Researcher: The target is a polymerase nucleotidyl transferase domain-containing protein from Chloroflexota.

Target sequence: MNFDQIRQFAPQLFKIAQKYGILKIYVFGSIARGNSTLQSDVDFLVEMQEGRSLFGIAGFGYEAEKLLGIRVDVVPLSTLVHINDQEFVVNIQKEAIAL

Starting nanobody, numbered sequentially along its chain: QVQLQESGGGLVMTGGSLRLSCAVSGRTDNIAGMAWFRQAPGKEREFVSGMILSDGKTYSADSVKDRFTISRDKTKNTVYLQMNSLKPEDTAVYYCAALVDRLPGYGQLGGYISYWGQGTQVTVSS

The two are predicted to dock like this:
């Protein structure tokens, strides 16, 4: 699945995101770089509403996988702030594409 | 990699109590959190209660926060949901979920994969 295919699902993904307290959705990883395969997961970076628990990620992941028919990874933006590898963080932020 | 099996559901009268169990097996070393969700007929699946395993902090939906308590038995790899003061609107299939670090070498960076049990039915009658 490529980025343009995922973007066609953006309205439905935003609806799921709103239900689970997710304010913004980005795509990163192989799909964002344009080198995904048929076996590639979808990597989502999400901004969680303040005070929302990490467990909205489980709900979003379940419904996103059901919608897209492929496995998804969900990374909360808040976990990036705890990363000591600044080069890795910069690379994710550079490649991430907002839905 | 992670298998979840719920149990303890059933029929109970309004005001009653139930304790749900979720037995966790497989590769449990990368589980960051455990949670309970529920899905009523014709409704979307919704968050009920969850626990972050590293520090034991718990979170609950407002509709259940004074009535339901999540807990864990580390020695049995089992997570519980104690449900008190049950109401007809609590009727649903209850699902156990595990939030697993996908890339343990990159833990916080690799994102999370959710694993789900098959669900257990809770029916609260008037």
């Amino acid at each position: 699945m490529n980025f343009d295919q995922i973007r066609q699902f953006a309205p439905q993904l935003f609806k799921i995101a709103q239900k689970y307290g997710i304010l913004k959705i980005y795509v990163f990883g192989s799909i964002a770089r344009g080198n995904s395969t048929l076996q590639s997961d979808v990597d989502f970076l999400v901004e969680m509403q303040e005070g929302r628990s990490l467990f909205g990620i489980a709900g979003f992941g379940y419904e996103a996988e059901k919608l897209l028919g492929i496995r998804v990874d969900v990374v909360p933006l808040s976990t990036l702030v705890h990363i000591n590898d600044q080069e890795f963080v910069v690379n994710i932020q550079k490649e991430a594409i907002a839905l | 990699q992670v298998q979840l099996q719920e149990s303890g559901g059933g029929l109970v009268m309004t005001g009653g109590s139930l304790r749900l169990s979720c037995a966790v097996s497989g590769r449990t070393d990368n589980i960051a959190g455990m949670a309970w969700f529920r899905q009523a007929p014709g409704k979307e699946r919704e968050f009920v209660s969850g626990m972050i395993l590293s520090d034991g902090k718990t979170y609950s939906a407002d509709s259940v926060k004074d009535r339901f308590t999540i807990s864990r038995d580390k020695t049995k790899n089992t997570v519980y949901l104690q449900m008190n003061s049950l109401k007809p609107e609590d009727t649903a299939v209850y699902y156990c979920a595990a939030l697993v670090d996908r890339l343990p070498g990159y833990g916080q960076l690799g994102g999370y994969i959710s694993y789900w049990g098959q669900g257990t039915q809770v029916t609260v009658s008037s």

All structures and binding changes here are computed predictions, not measurements.

Binder Gly50 in CDR2 grazes target Phe55, while Leu99 in CDR3 rests against target Phe55 and Ala58. Is Gly50Phe + Leu99Val predicted to make the binder stickier?

Modeller: No, less sticky, and the mutant has no reliable pose. A phenyl ring may crowd the space beside target Phe55, but this pair cannot separate the two mutations.

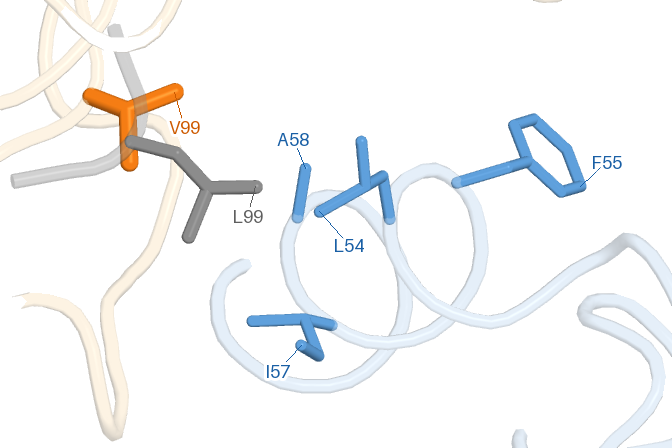
Leu99Val near target Phe55 and Ala58, with the old side chain gray, the new one orange and target residues blue. Throughout, dashed lines are the polar contacts of just the one model drawn; the text follows the consensus of the predictions, so the two can differ.

Researcher: In CDR3, Ile113 brushes target Asp73 and Ser114 sits against target Ala58. Does Ile113Phe + Ser114Thr weaken predicted binding?

Modeller: Yes, it does, and the placement becomes uncertain. Phenylalanine offers an acidic neighbour no complementary charge, and branched threonine may fit poorly against the target helix.

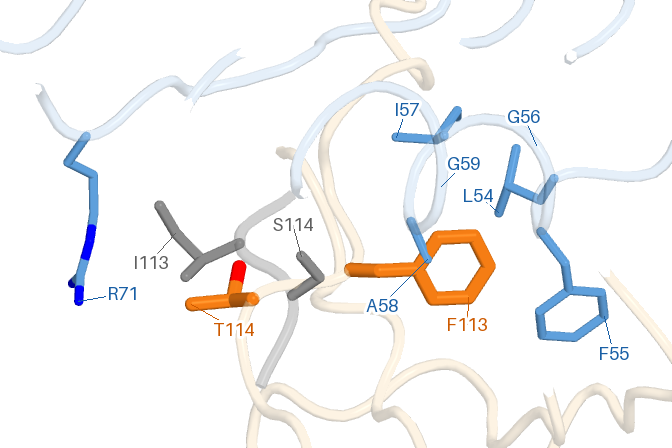
Ile113Phe + Ser114Thr laid onto the earlier pose, near target Ala58 and Arg71.

Researcher: Binder Gly110 skims target Val75. Tyr112 lies against target Ile57 and Pro76, with a backbone-to-backbone hydrogen bond to Val74. What's Gly110Ser + Tyr112Asp likely to do to binding?

Modeller: Likely diminish it. No trustworthy pose emerges. Trading an aromatic ring for a short, charged side chain would plausibly cost packing on this nonpolar surface, though the serine could contribute.

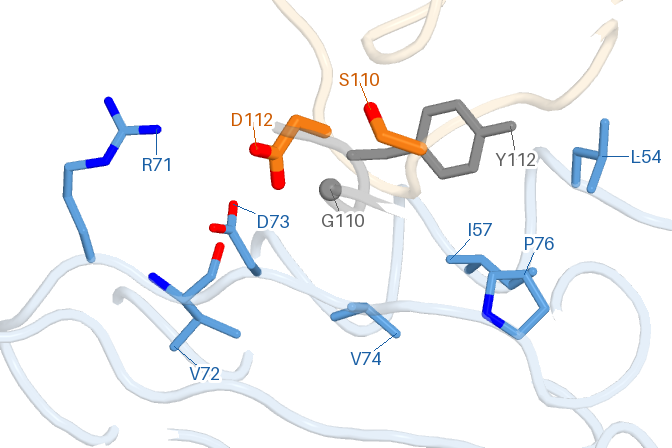
Gly110Ser + Tyr112Asp near target Ile57, Val74 and Pro76.

Researcher: Gly105 in CDR3 has no lasting contact with the target. Should Gly105Tyr make the binder stickier?

Modeller: Yes, stickier in the prediction, and it becomes the working design. Tyr105 hydrogen-bonds to target Asp43, while binder Gln108 gains packing on target Phe88 and binder Leu109 on target Leu80. Replacing flexible glycine may help the loop settle, which could matter more than the hydrogen bond.

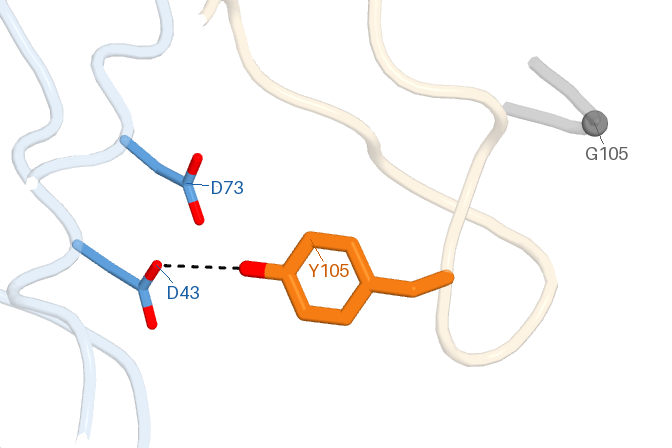
Gly105Tyr near target Asp43 and Asp73, with the old binder laid onto the new pose.

Researcher: Nearby, binder Gly107 also lacks a consistent partner. Does Gly107Asp weaken binding in the model?

Modeller: No, binding looks unaffected, so the working design stands. The aspartate finds no partner either, which probably explains its tolerance. Binder Leu109 picks up target Ile92 without evident benefit.

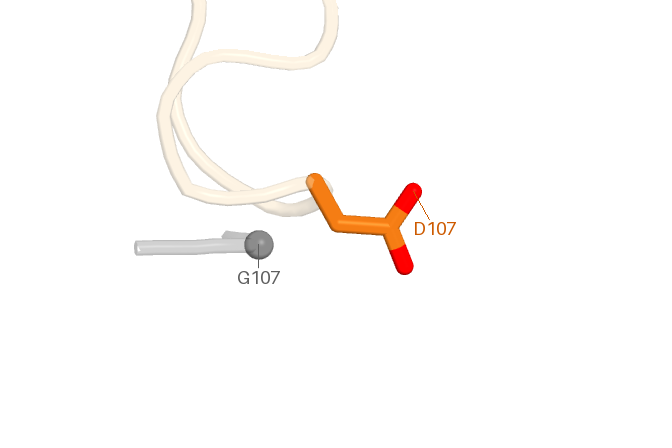
Gly107Asp, with no target residue close enough to draw.

Researcher: Binder Gly111 lightly touches target Val74 and Val75. Tyr112 now contacts target Leu54, Ile57 and Pro76, and keeps its backbone bond to Val74. What's Gly111Tyr + Tyr112Leu likely to do to binding?

Modeller: Likely diminish it. The pose shifts: Leu112 meets target Gly61 instead, the backbone bond disappears, and Tyr111 makes only glancing contacts. Framework Arg45 also loses its hydrogen bond to target Tyr62. Moving the ring one position earlier may disrupt the loop's alignment with the target strand.

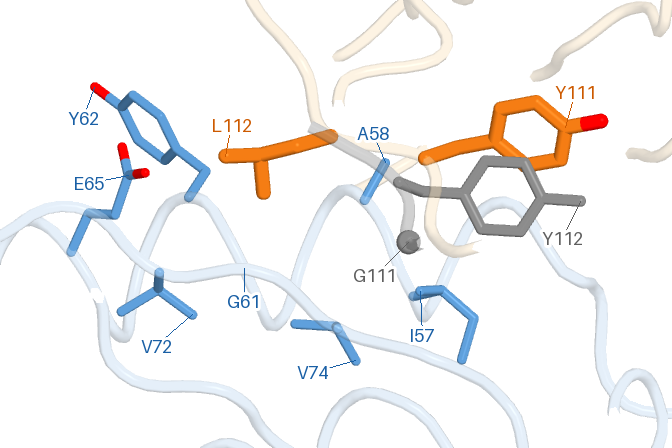
Gly111Tyr + Tyr112Leu near target Ile57, Gly61 and Val74.

Researcher: Binder Leu99 currently leans on target Leu54 and Ala58. Is Leu99Val alone predicted to make the binder stickier?

Modeller: No, about equally sticky, and it isn't kept. Valine retains target Leu54 but loses Ala58, so a smaller hydrophobic residue seems sufficient. That casts suspicion on Gly50Phe in the earlier pair, although the background differs.

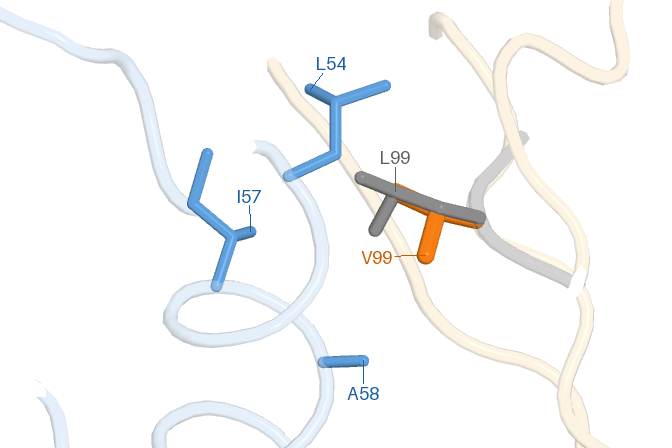
Leu99Val beside target Leu54 and Ala58.

Researcher: Binder Tyr105 bonds to target Asp43, and Tyr106 has no regular contact. Gln108 hydrogen-bonds to target Asp85 and rests on Phe88. Does Tyr105Arg + Tyr106Arg + Gln108Glu weaken predicted binding?

Modeller: No, binding looks unaffected, and the working design stays. Neither arginine engages the target, and Glu108 only grazes target Phe88. Both hydrogen bonds vanish, suggesting they are dispensable, though the contacts don't explain why so little changes.

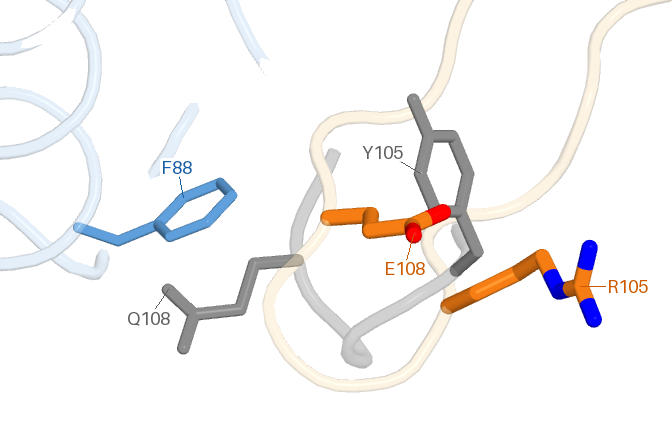
Tyr105Arg and Gln108Glu with target Phe88, the old binder laid onto the new pose.

Researcher: Binder Leu99 contacts target Leu54 and Ala58, Gln108 contacts target Asp85 and Phe88, and Ser114 contacts target Ala58. What's Leu99Asp + Gln108Trp + Ser114Met likely to do to binding?

Modeller: Likely diminish it sharply, leaving no dependable pose. Burying aspartate against a hydrophobic helix should be costly, and the larger residues may crowd their sites. Their shares are unresolved.

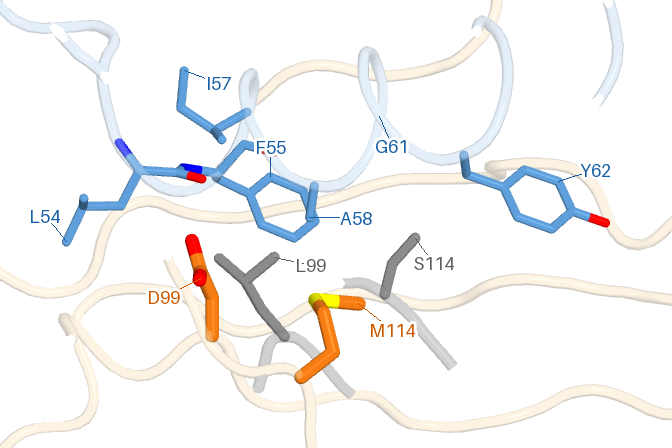
Leu99Asp and Ser114Met near target Leu54, Phe55 and Ala58.

Researcher: Ile52 in CDR2 covers target Leu54 and Phe55. Binder Tyr105 bonds to target Asp43, and Tyr112 sits against target Leu54, Ile57 and Pro76. Should Ile52Gly + Tyr105Leu + Tyr112Trp make the binder stickier?

Modeller: No, far less sticky by prediction, and the model cannot place it with confidence. Glycine removes hydrophobic cover, and tryptophan may be too large for the tyrosine's site, but no mutation is isolated.

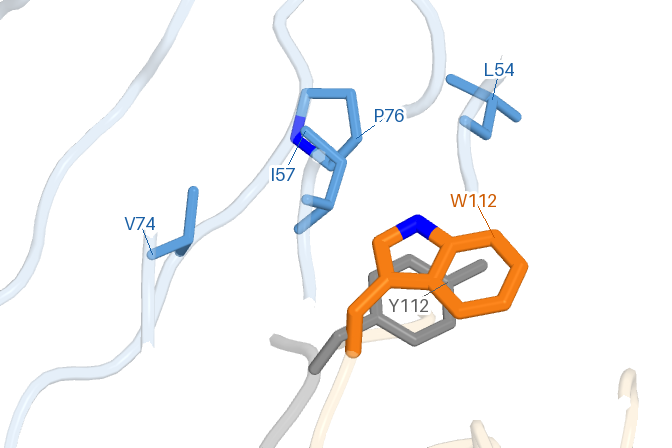
Tyr112Trp among target Leu54, Ile57, Val74 and Pro76.

Researcher: Binder Leu99 touches target Leu54 and Ala58, Gly107 is unengaged, and Ile113 lies against target Arg71 and Asp73. Does Leu99Val + Gly107Asp + Ile113Arg weaken predicted binding?

Modeller: No, it strengthens it greatly, and all three enter the working design. Arg113 forms salt bridges with target Asp41 and Asp73 and lies along Arg71 despite their like charges. Val99 keeps target Leu54, and Asp107 brushes target Phe88. Those two were each neutral alone, so I infer that arginine's match to the acidic pair drives the gain.

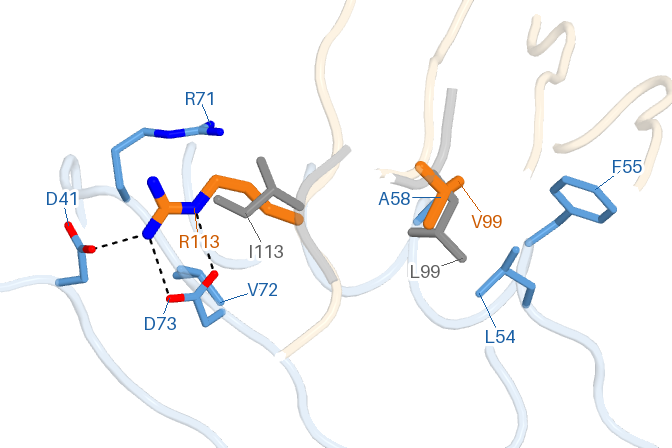
Ile113Arg and Leu99Val with target Asp41, Leu54, Arg71 and Asp73.

Researcher: Binder Tyr105 now only skims target Phe88. What's Tyr105Asn likely to do to binding?

Modeller: Likely nothing, so tyrosine stays. Asparagine has no stable contact, and binder Leu109 lets go of target Ile83. The ring itself appears unnecessary here.

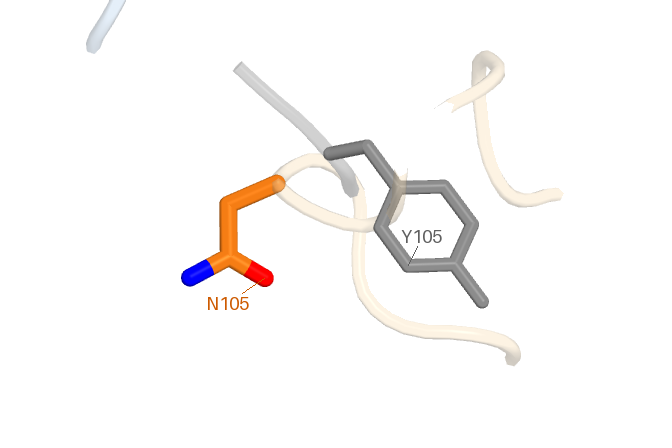
Tyr105Asn, with no target residue near enough to show.

Researcher: Binder Gly50 just reaches target Phe55, as Asp107 does target Phe88. Is Gly50Asp + Asp107Glu expected to make the binder stickier?

Modeller: No, less sticky in the model, and it is set aside. Asp50 gains a salt bridge to target Arg52, but binder Ala35 and Ile52 both lose target Phe55. Glu107 is unengaged. The new charge pair may not repay the disturbed hydrophobic packing.

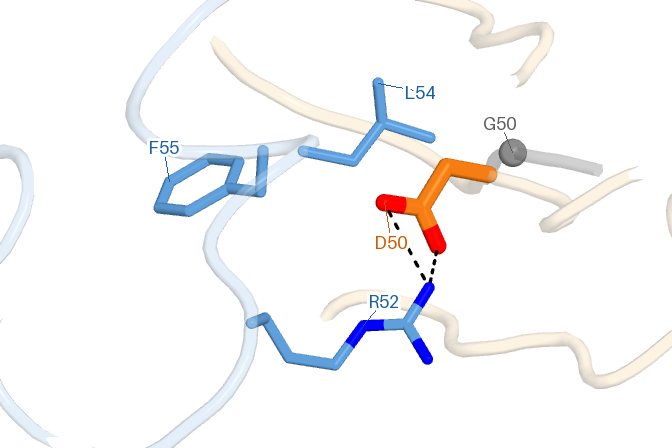
Gly50Asp near target Arg52, Leu54 and Phe55.

Researcher: Gly33 in CDR1 grazes target Leu54 and Phe55, while Pro104 in CDR3 has no persistent contact. Does Gly33Ala + Pro104Leu weaken predicted binding?

Modeller: No, it strengthens it, and both are carried forward. Ala33 nestles against target Leu54 and Phe55, and Leu104 reaches target Asp73. Binder Tyr59 regains target Phe55, while binder Ile52 loses target Leu54. The added methyl plausibly fills a small gap, though either mutation could be responsible.

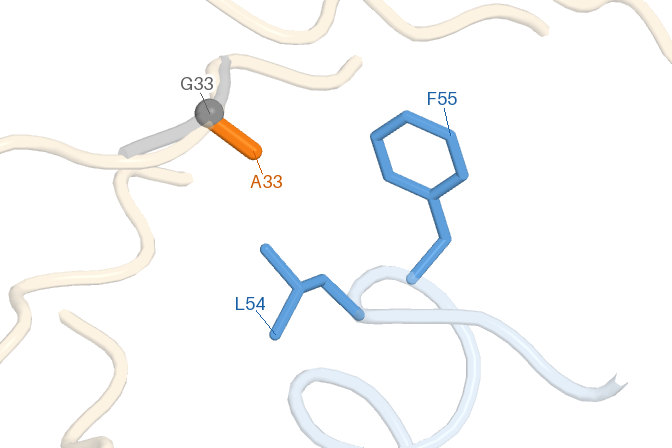
Gly33Ala beside target Leu54 and Phe55.

Researcher: Binder Gly50 still brushes target Phe55, and Tyr106 remains without a partner. What's Gly50Arg + Tyr106Asp likely to do to binding?

Modeller: Likely diminish it greatly, so neither is kept. Arg50 presses against target Phe55, Asp106 finds nothing, and binder Leu109 loses target Ile83. The contacts don't explain so large a drop, but burying a bulky charged group at position 50 may be costly.

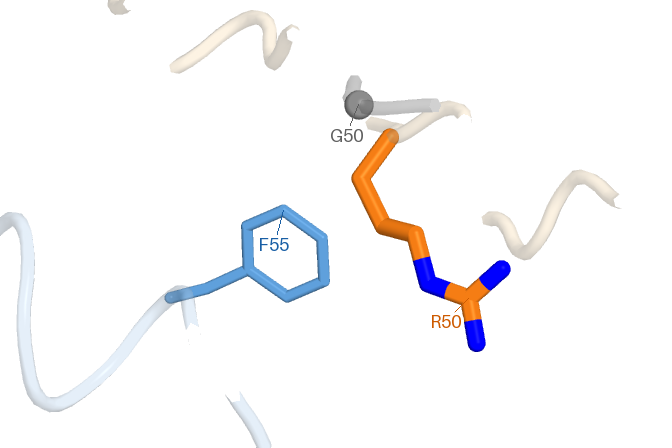
Gly50Arg beside target Phe55.

Researcher: Binder Tyr105 now rests on target Phe28, Phe88 and Ile92, while Arg113 bridges target Asp41 and Asp73. Should Tyr105Phe + Arg113Asp make the binder stickier?

Modeller: No, the prediction is far less sticky. Phe105 makes no lasting contact. Asp113 pairs with target Arg71 but gives up the acidic pair and sits near the like charge of target Asp73. Since position 105 tolerated asparagine, the charge reversal is the likelier cause.

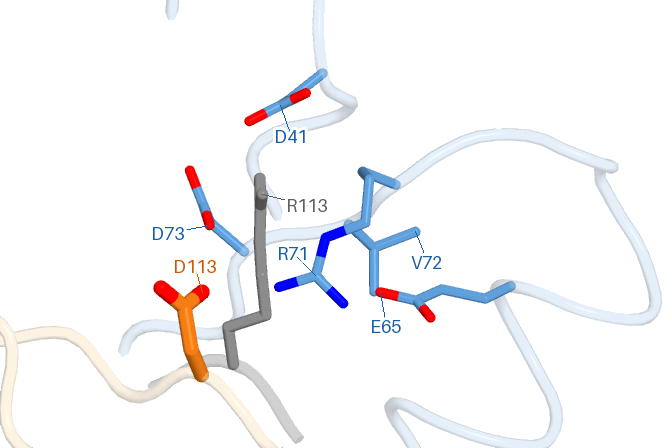
Arg113Asp near target Asp41, Arg71 and Asp73.

Researcher: Binder Arg113 holds those same salt bridges, and Tyr115 lightly touches target Arg71. Does Arg113Trp + Tyr115Glu weaken predicted binding?

Modeller: Yes, severely, and the working design is unchanged. Trp113 lies on target Arg71 and Asp73, Glu115 forms a salt bridge with that arginine, and binder Gln108 loses target Phe88. Again, pairing with target Arg71 seems a poor substitute for engaging the aspartates.

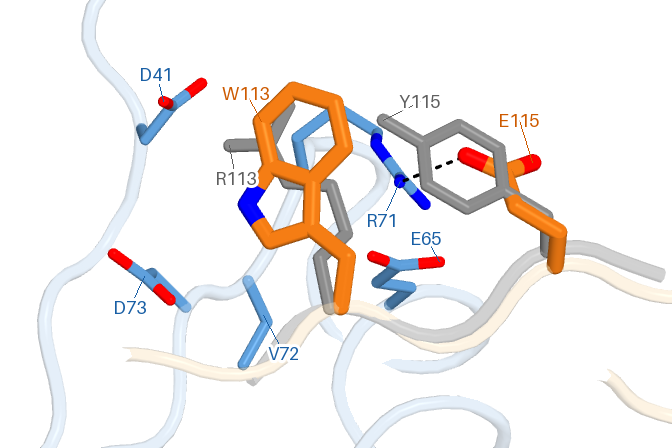
Arg113Trp + Tyr115Glu near target Asp41, Arg71 and Asp73.

Researcher: Binder Gly110 skims target Val75 and Thr79, and Gly111 skims target Val74 and Val75. What's Gly110Pro + Gly111Ala likely to do to binding?

Modeller: Likely enhance it, and both join the working design. Pro110 settles on target Thr79, while Ala111 lightly meets target Asp73, Val74 and Val75. Binder Leu109 trades target Ile83 for Ile92. Compact replacements for the glycines may stiffen the loop without displacing Tyr112, though their separate effects are unknown.

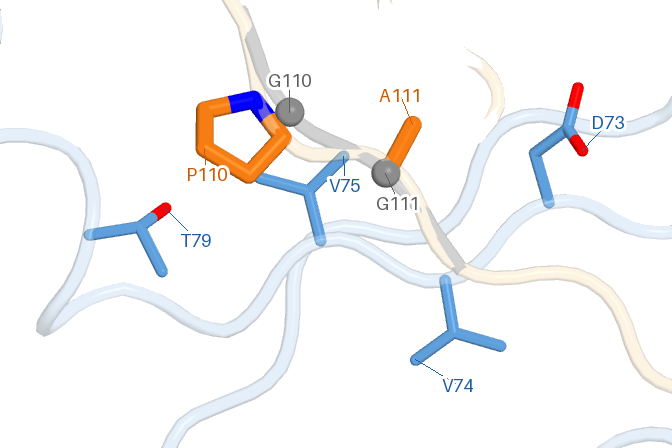
Gly110Pro + Gly111Ala near target Asp73, Val74, Val75 and Thr79.

Researcher: Which design is best overall?

Modeller: That one, carrying Gly33Ala + Leu99Val + Pro104Leu + Gly105Tyr + Gly107Asp + Gly110Pro + Gly111Ala + Ile113Arg. It has a confidently modelled interface and is predicted to bind far better than the start.

Its sequence is: QVQLQESGGGLVMTGGSLRLSCAVSGRTDNIAAMAWFRQAPGKEREFVSGMILSDGKTYSADSVKDRFTISRDKTKNTVYLQMNSLKPEDTAVYYCAAVVDRLLYYDQLPAYRSYWGQGTQVTVSS

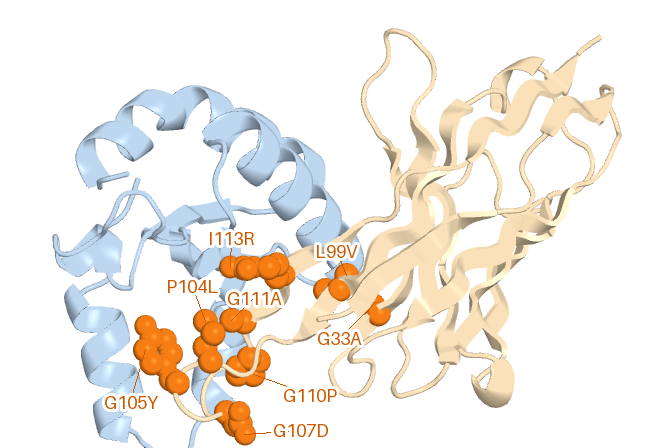
The final complex, with the target pale blue, the binder pale orange and side chains that differ from the start as orange spheres.

Researcher: What does this target want from a binder?

Modeller: The predictions favor close hydrophobic cover of the target helix from Leu54 to Tyr62. Binder Ala33, Ala35, Phe47, Ile52 and Tyr59 surround target Phe55. Binder Phe37, Ser114 and Trp116 meet target Ala58, and framework Arg45 bonds to target Tyr62.

In CDR3, they favor arginine at 113 facing target Asp41 and Asp73, alongside binder Arg102. They also favor tyrosine at 112, with its ring on the nonpolar surface and its backbone paired with target Val74. Compact residues suit 110 and 111, while Leu109 covers target Phe28, Val75, Phe88 and Ile92. Binder positions 105 and 107 look more permissive, and 99 accepts leucine or valine.

The changes to avoid, all inferred from combined mutations, are bulk or charge at binder position 50, an acid at 99, enlarging Ser114, and replacing Tyr112 or Arg113. A new salt bridge is not predicted to help when it comes at the expense of packing on target Phe55 or pairing with the target's aspartates.